The target is a UPF0033 domain-containing protein from Alcanivoracaceae.

Target sequence: MNEVIRMTKHQMSEHKVDLHVDASTLQCPLPLLKTRQALRQLRAGQLLEVIATDTGSANDIPAYLRQSCHALVRMGESKGCYYFVIRCGTQEP

Starting minibinder sequence: QKKKKNKSNSEELIELLKDFVDFVKEILRKASPDMQESFEENLEKAKESGDPEEILKIATKFFQKFLKYRRKKK

This is the structural model for those sequences.
């Protein structure tokens, strides 16, 4: 007897970001610096969205994240903008 | 302390620059002592100019060198 009440696929994959950084007017390395600074203000598990238009940032931001405890959850491009959704990693004080 | 609310663009840029320089120092120290040493030498020359933009250019250049170093190392 299961009380499995439609525990099927609830679409719970909504990604609500905790902080948004618009770096679309900035050139490399400023979008990366803003990203790093914003992540230092977040707690582990929180989500940051960064928007950039600089093509260097499309390479630099993922590369930085690979060196960090943070994870790139989603990356996209639309209408000349690059979008990054980043999960803040565990930061030890 | 009271200046925090009236922080100029120059003060904010300098703060970001210091953070970036520290970041680049750390990744180079872990990757290659030679690159760290070269970075420190170039940084000293840029500091003598007194121009924060020169410091930013050097830090950006060495960040790009690190990315190339990472690509070559497999």
């Amino acid at each position: 007897m299961n009380e499995v009440i439609r525990m099927t696929k609830h679409q719970m994959s909504e990604h609500k970001v905790d902080l948004h950084v618009d770096a679309s007017t900035l050139q490399c390395p400023l979008p990366l610096l803003k990203t790093r600074q914003a992540l230092r203000q977040l707690r582990a598990g929180q989500l940051l969205e960064v928007i950039a238009t600089d093509t260097g940032s499309a390479n630099d931001i993922p590369a930085y994240l690979r060196q960090s405890c943070h994870a790139l959850v989603r990356m996209g491009e639309s209408k000349g903008c690059y979008y990054f959704v980043i999960r803040c990693g565990t930061q030890e004080p | 302390q009271k200046k925090k609310k009236n922080k100029s663009n120059s003060e904010e840029l300098i703060e970001l620059l210091k953070d970036f320089v520290d970041f680049v120092k750390e990744i180079l120290r872990k990757a290659s002592p030679d690159m760290q040493e070269s970075f420190e030498e170039n940084l000293e020359k840029a500091k003598e100019s007194g121009d924060p933009e020169e410091i930013l250019k050097i830090a950006t250049k060495f960040f790009q060198k690190f990315l190339k170093y990472r690509r070559k190392k497999k």

All structures and binding outcomes here are computed predictions, with no affinity measurements behind them.

## Design 1: Positions 19, 23 and 66

D19W/F23G/F66R is predicted to impair binding, and the starting design remains the reference. There, binder D19 forms salt bridges with target R36 and R40, F23 packs against target R36 and Y64, and F66 rests on target Q67. The mutant cannot be placed reliably on the target. Tryptophan removes a complementary charge and glycine removes a packing side chain while loosening the helix, but any of the mutations could be responsible.

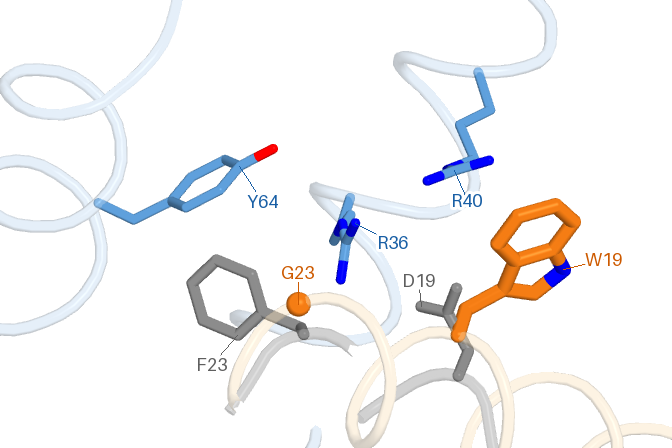
D19W and F23G near target R36, R40 and Y64, with old side chains in gray, new ones in orange and target residues in blue. In every panel, a dashed line is a polar contact in that particular model; the text counts only contacts that most of the models share.

## Design 2: Positions 23, 66 and 70

F23Q/F66L/R70L is predicted to bind more weakly and is dropped. No dependable pose emerges. Glutamine puts a polar amide where the binder's F23 ring meets target R36 and Y64, plausibly a poor exchange, although the other mutations also alter side chains that reach target Q67.

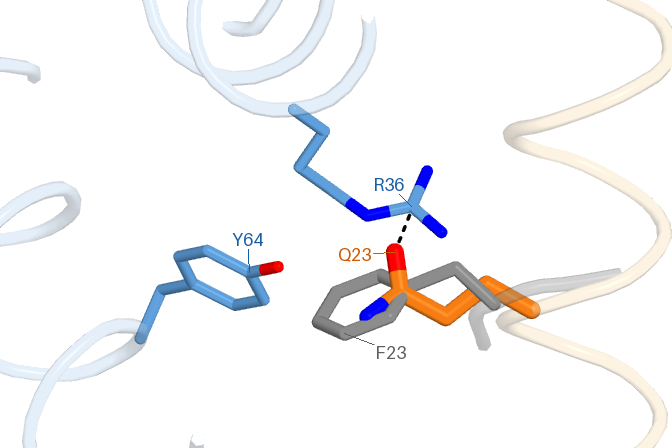
F23Q beside target R36 and Y64.

## Design 3: Positions 23, 67 and 70

F23L/L67I/R70I is predicted to be harmless but no improvement, so the reference stands. Binder L23 keeps phenylalanine's contacts with target R36 and Y64 and adds L32 and L33, while the new isoleucines only graze the target. As the pose shifts, binder F63 trades target D60 for C28 and P29, L16 leaves target Q37, and D19 loses its salt bridge to target R36. Gains and losses may roughly cancel.

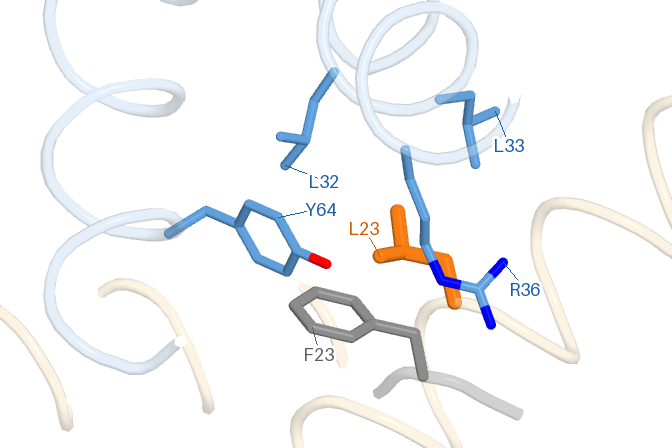
F23L among target L32, L33, R36 and Y64.

## Design 4: Positions 23, 70 and 71

F23L/R70I/R71E is predicted to improve binding and becomes the reference. Binder L23 again reaches target L32 and L33 as well as R36 and Y64, suggesting that a branched aliphatic side chain suits this largely nonpolar patch. I70 now packs on target A63 and the unchanged L67 on target D60, while E71 makes no lasting contact. The binder's L16 contact with Q37 and D19 salt bridge with R36 are again lost. Since design 3 shares F23L/R70I, the difference lies in adding R71E, keeping L67, or both.

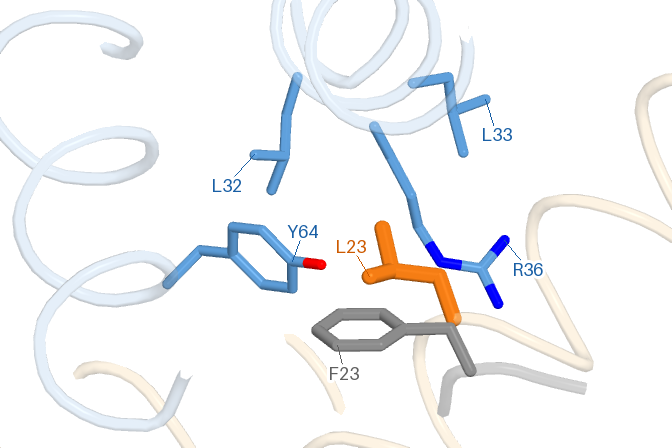
F23L with target L32, L33, R36 and Y64.

## Design 5: Positions 63, 65 and 73

F63M/K65R/K73H is predicted to be harmful and is not kept. Its placement on the target is uncertain. Of the replaced binder residues, only F63 has steady contacts in the reference, with target L32 and D60. Exchanging its rigid ring for flexible methionine is therefore the likeliest cause, though that change is not tested alone.

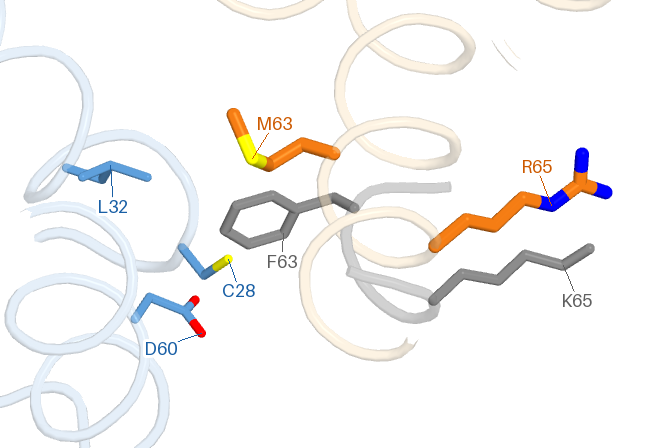
F63M and K65R, shown with target C28, L32 and D60.

## Design 6: Position 28

With L28A alone, the binder is predicted to bind more tightly, giving a new reference. Neither leucine nor alanine here holds a contact with the target, yet the pose moves. Binder E12 gains a salt bridge to target K34, and I27 and L56 pack on target Q67 and P29, respectively. In exchange, binder L23 leaves target L33, F66 leaves Q67 and L67 leaves D60. The effect appears indirect, perhaps because a smaller side chain lets the binder's helices settle differently.

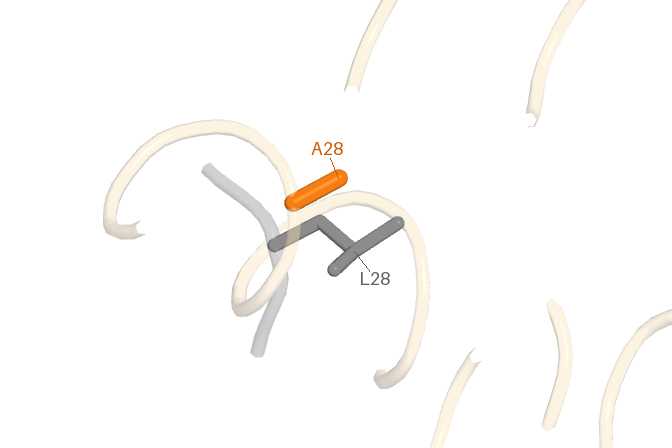
L28A, with no target residue near enough to draw.

## Design 7: Positions 16, 20 and 26

L16R/F20Q/E26S is predicted to impair binding severely and is discarded. In the reference, binder L16 and F20 both cover target L33, F20 also lies against P29, and E26 only brushes R36. The mutant has no reliable pose. Putting charged and polar groups over this hydrophobic surface probably costs packing, and R16 might also be repelled by target K34.

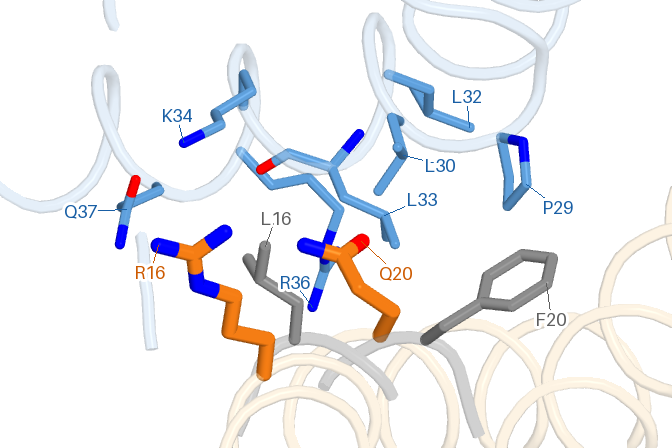
F20Q and L16R laid onto the earlier design's pose, with target P29, L30, L32, L33, K34, R36 and Q37.

## Design 8: Positions 19, 23 and 30

Much weaker binding is predicted for D19T/L23F/K30S, so the reference is unchanged. No trustworthy complex is obtained. Neutral threonine cannot reproduce the salt bridges from binder D19 to target R36 and R40, and serine is probably too short for the hydrogen bond that binder K30 makes to the backbone of target Q67. L23F restores a ring that the starting design accommodates, making the lost polar contacts the more obvious suspects.

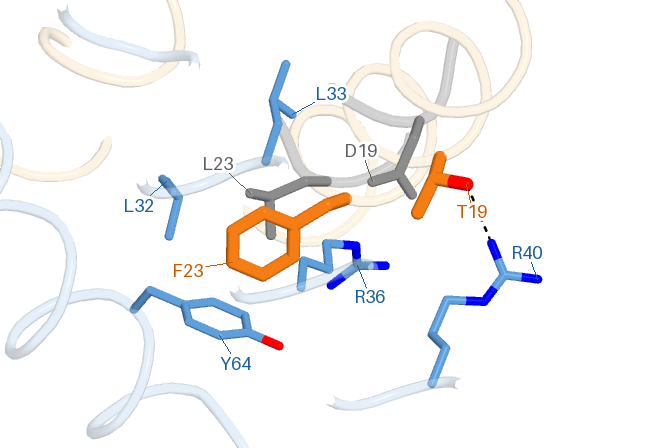
L23F and D19T near target L32, L33, R36, R40 and Y64.

## Design 9: Positions 27, 60 and 67

I27L/T60N/L67I is predicted to be helpful, and all three mutations are carried forward. Binder positions 27 and 67 keep their packing on target Q67 and A63, respectively, with differently branched side chains. Binder N60 grazes target C28 as well as the P29 that threonine brushes. The clearest gain is a hydrogen bond from the unchanged binder Q64 to target D60, which may reflect a better local fit but cannot be assigned to one mutation.

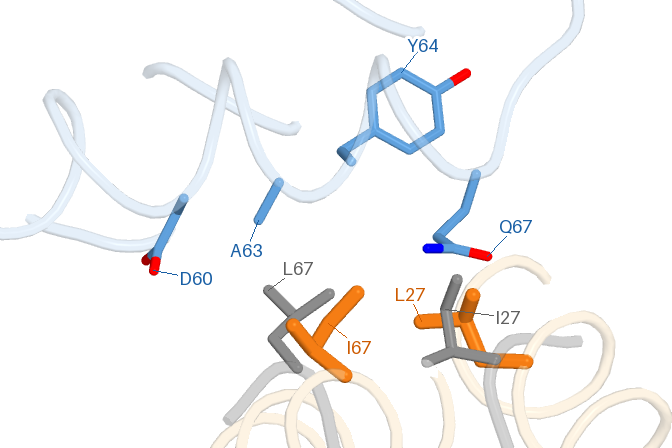
L67I and I27L with target D60, A63, Y64 and Q67.

## Design 10: Positions 34, 43 and 74

D34R/L43I/K74Q is predicted to improve binding and takes over as the reference. Binder positions 34 and 43, in the second helix, have no steady target contact before or after. At the binder's C-terminus, Q74 hydrogen-bonds to target Q67, where lysine has no stable partner. Amides can both donate and accept hydrogen bonds, so the pairing is a plausible contributor, although the other mutations could act through the fold.

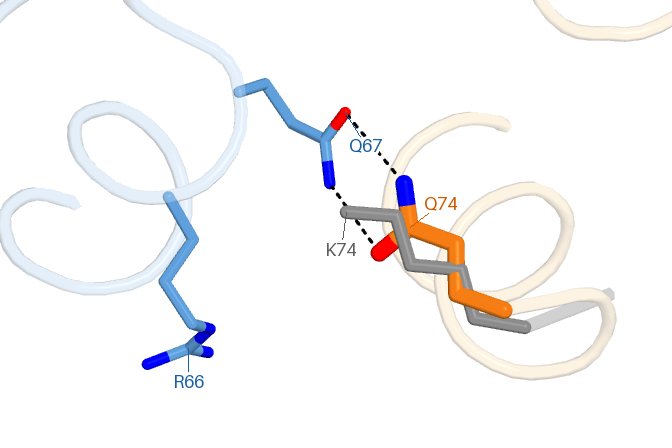
K74Q beside target R66 and Q67.

## Design 11: Position 16

The single mutation L16F is predicted to be harmful and is left behind. Binder L16 packs on target L33, K34 and Q37, whereas phenylalanine keeps only L33 and K34. Binder K30 gains a hydrogen bond to target Q67, but E12 loses its salt bridge to target K34. Hydrophobicity alone seems insufficient here, as the larger ring may disturb the neighboring charge pair.

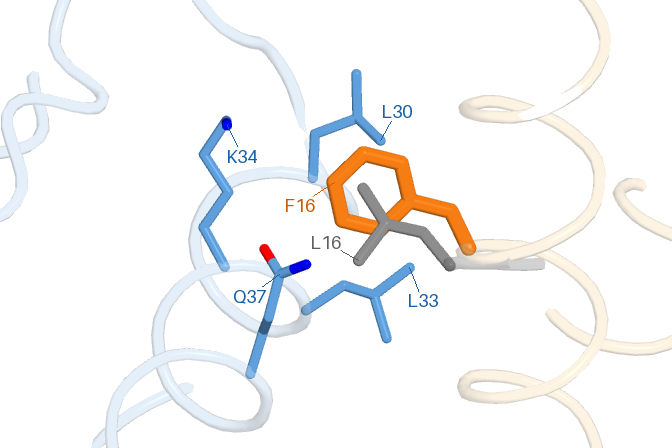
L16F against target L30, L33, K34 and Q37.

## Design 12: Positions 16, 19 and 71

L16I/D19E/E71D is predicted to bind far more weakly, and the reference stays. Binder I16 packs on target L30 instead of L33, K34 and Q37. Binder E19 keeps the salt bridge to target R40 but not R36, while D71 preserves the one that E71 makes in the reference with target R66. Binder L23 gains target L32, but the E12 bridge to target K34 disappears. Although each mutation conserves chemical character, branching and length appear to matter along the binder's first helix.

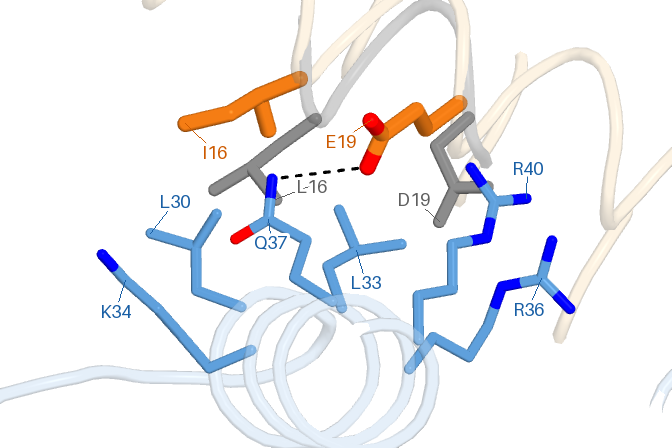
D19E and L16I with target L30, L33, K34, R36, Q37 and R40.

## Design 13: Positions 12, 20 and 67

E12K/F20Q/I67L is predicted to be very harmful and is set aside. The binder finds no convincing pose. Lysine at position 12 turns an attraction to target K34 into a likely repulsion, and glutamine removes the ring covering target P29 and L33. I67L is the milder suspect, since either side chain can pack on target A63.

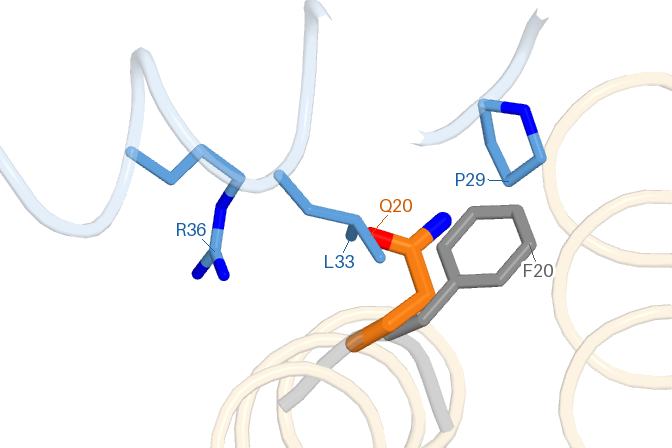
F20Q near target P29, L33 and R36.

## Design 14: Positions 20, 27 and 56

F20V/L27E/L56E is predicted to impair binding greatly and is not retained. Its binding mode is unresolved. In the reference, binder F20 and L56 share target P29, F20 also covers L33, and L27 lies on Q67. Valine offers less surface than phenylalanine, and the glutamates bring charges that are costly to bury, so several packing contacts may fail together.

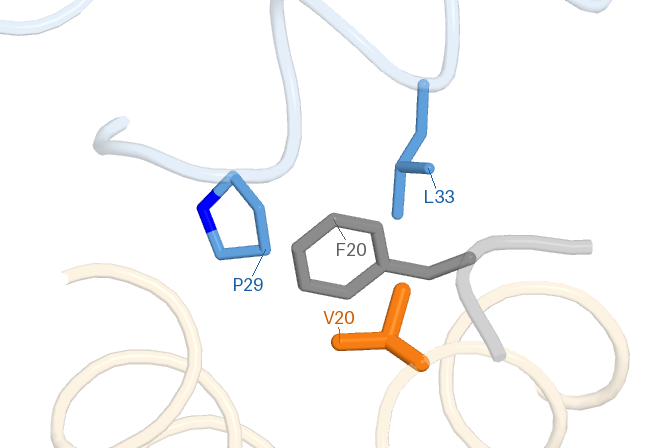
F20V beside target P29 and L33.

## Design 15: Position 38

S38E is predicted to be harmless, with no clear benefit, and is not adopted. Neither side chain at this position in the binder's second helix engages the target steadily, which probably explains why the added charge matters little.

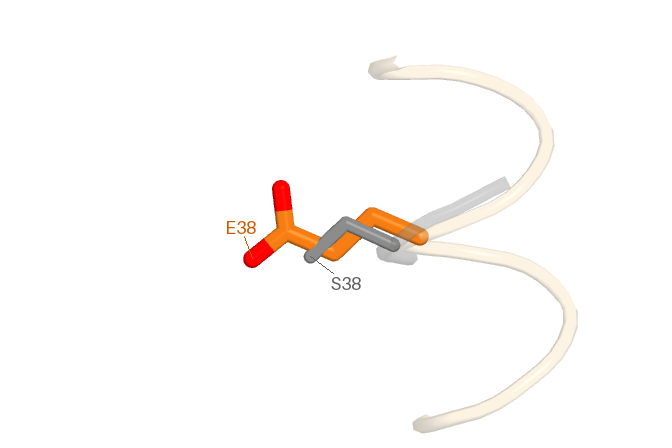
S38E, with no target residue within drawing range.

## Design 16: Positions 6, 26 and 64

Tighter binding is predicted for N6P/E26M/Q64H, which becomes the reference. Binder H64 retains glutamine's hydrogen bond to target D60 and also packs against it, as suits a ring that can donate a hydrogen bond. Binder position 26 moves its glancing contact from target R36 to Q67, and P6, in a loop, makes no steady contact. Binder K30 gains a hydrogen bond to target Q67, while L16 leaves target Q37. Histidine offers the most direct explanation, but its contribution is not isolated.

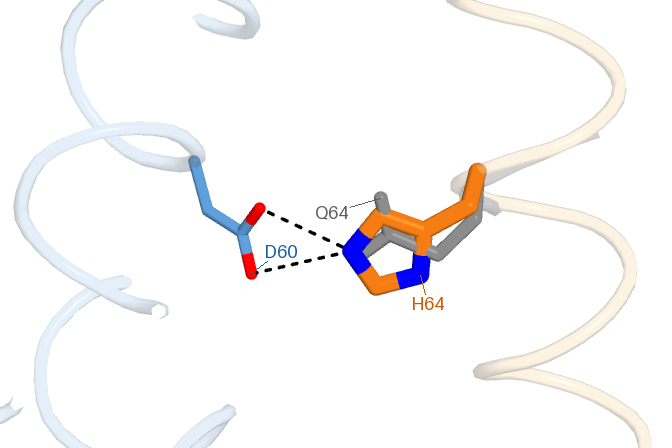
Q64H next to target D60.

## Design 17: Positions 8, 9 and 20

S8L/N9S/F20G is predicted to bind more weakly and is dropped. Binder G20 scarcely reaches target L33 and loses P29, both of which phenylalanine covers. L8 only skims target L30, and S9 has no steady partner. Binder L16, L56 and N60 gain packing on target K34, L30 and P29, respectively, but the E12 salt bridge to K34 is lost. The new contacts apparently do not make up for that bridge and the missing ring.

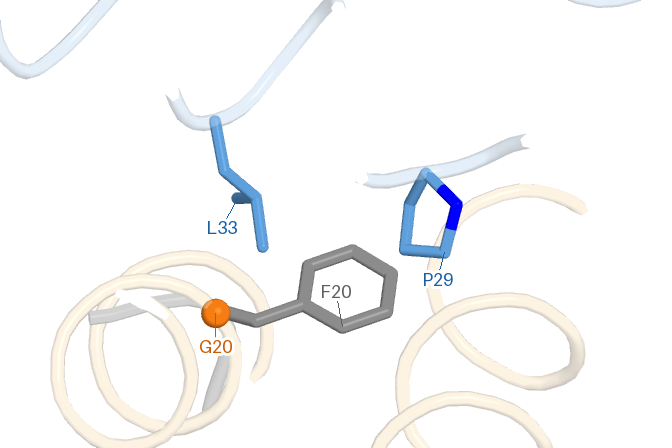
F20G with target P29 and L33.

## The final design

Design 16 is the best overall. It has a confidently modelled interface and is predicted to bind far more tightly than the starting design. It carries N6P/F23L/E26M/I27L/L28A/D34R/L43I/T60N/Q64H/L67I/R70I/R71E/K74Q.

Final sequence: QKKKKPKSNSEELIELLKDFVDLVKMLARKASPRMQESFEENIEKAKESGDPEEILKIANKFFHKFIKYIEKKQ

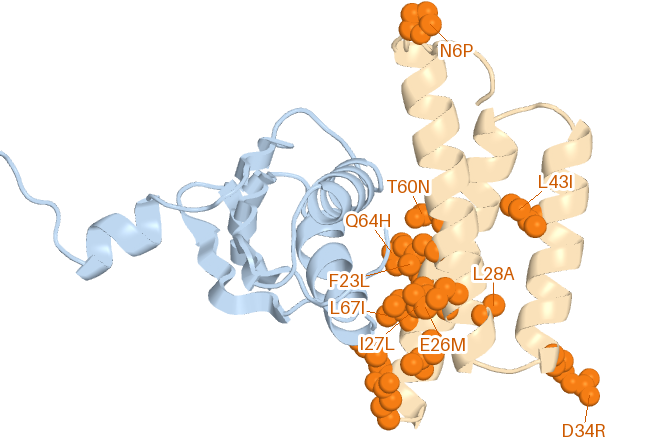
The final complex, with the target in pale blue, the binder in pale orange and side chains that differ from the start as orange spheres.

## What the target wants

The predictions favor a hydrophobic face, built from the binder's first and third helices, over target P29, L32, L33 and Y64. Binder F20 covers P29 and L33, and every design that replaces it fares worse, though always alongside other mutations. Leucine is preferred at binder position 16, against L33, and suits position 23, against R36 and Y64. Binder L56 on target P29, F63 on L32 and D60, L27 on Q67 and I67 on A63 complete the packing.

Around this face, the predictions favor acidic binder residues opposite the target's positive charges: E12 for K34, D19 for R36 and R40, and E71 for R66. They also favor hydrogen-bonding side chains, with binder H64 at target D60 and binder K30 and Q74 at target Q67. Alanine at binder position 28 is predicted to help without a steady contact of its own.

The changes to avoid, judging mostly from combined mutations, are small or polar replacements in the hydrophobic face, loss or reversal of the charges at binder positions 12 and 19, and altered side-chain shape at positions 16 and 19, even when the chemistry looks conservative.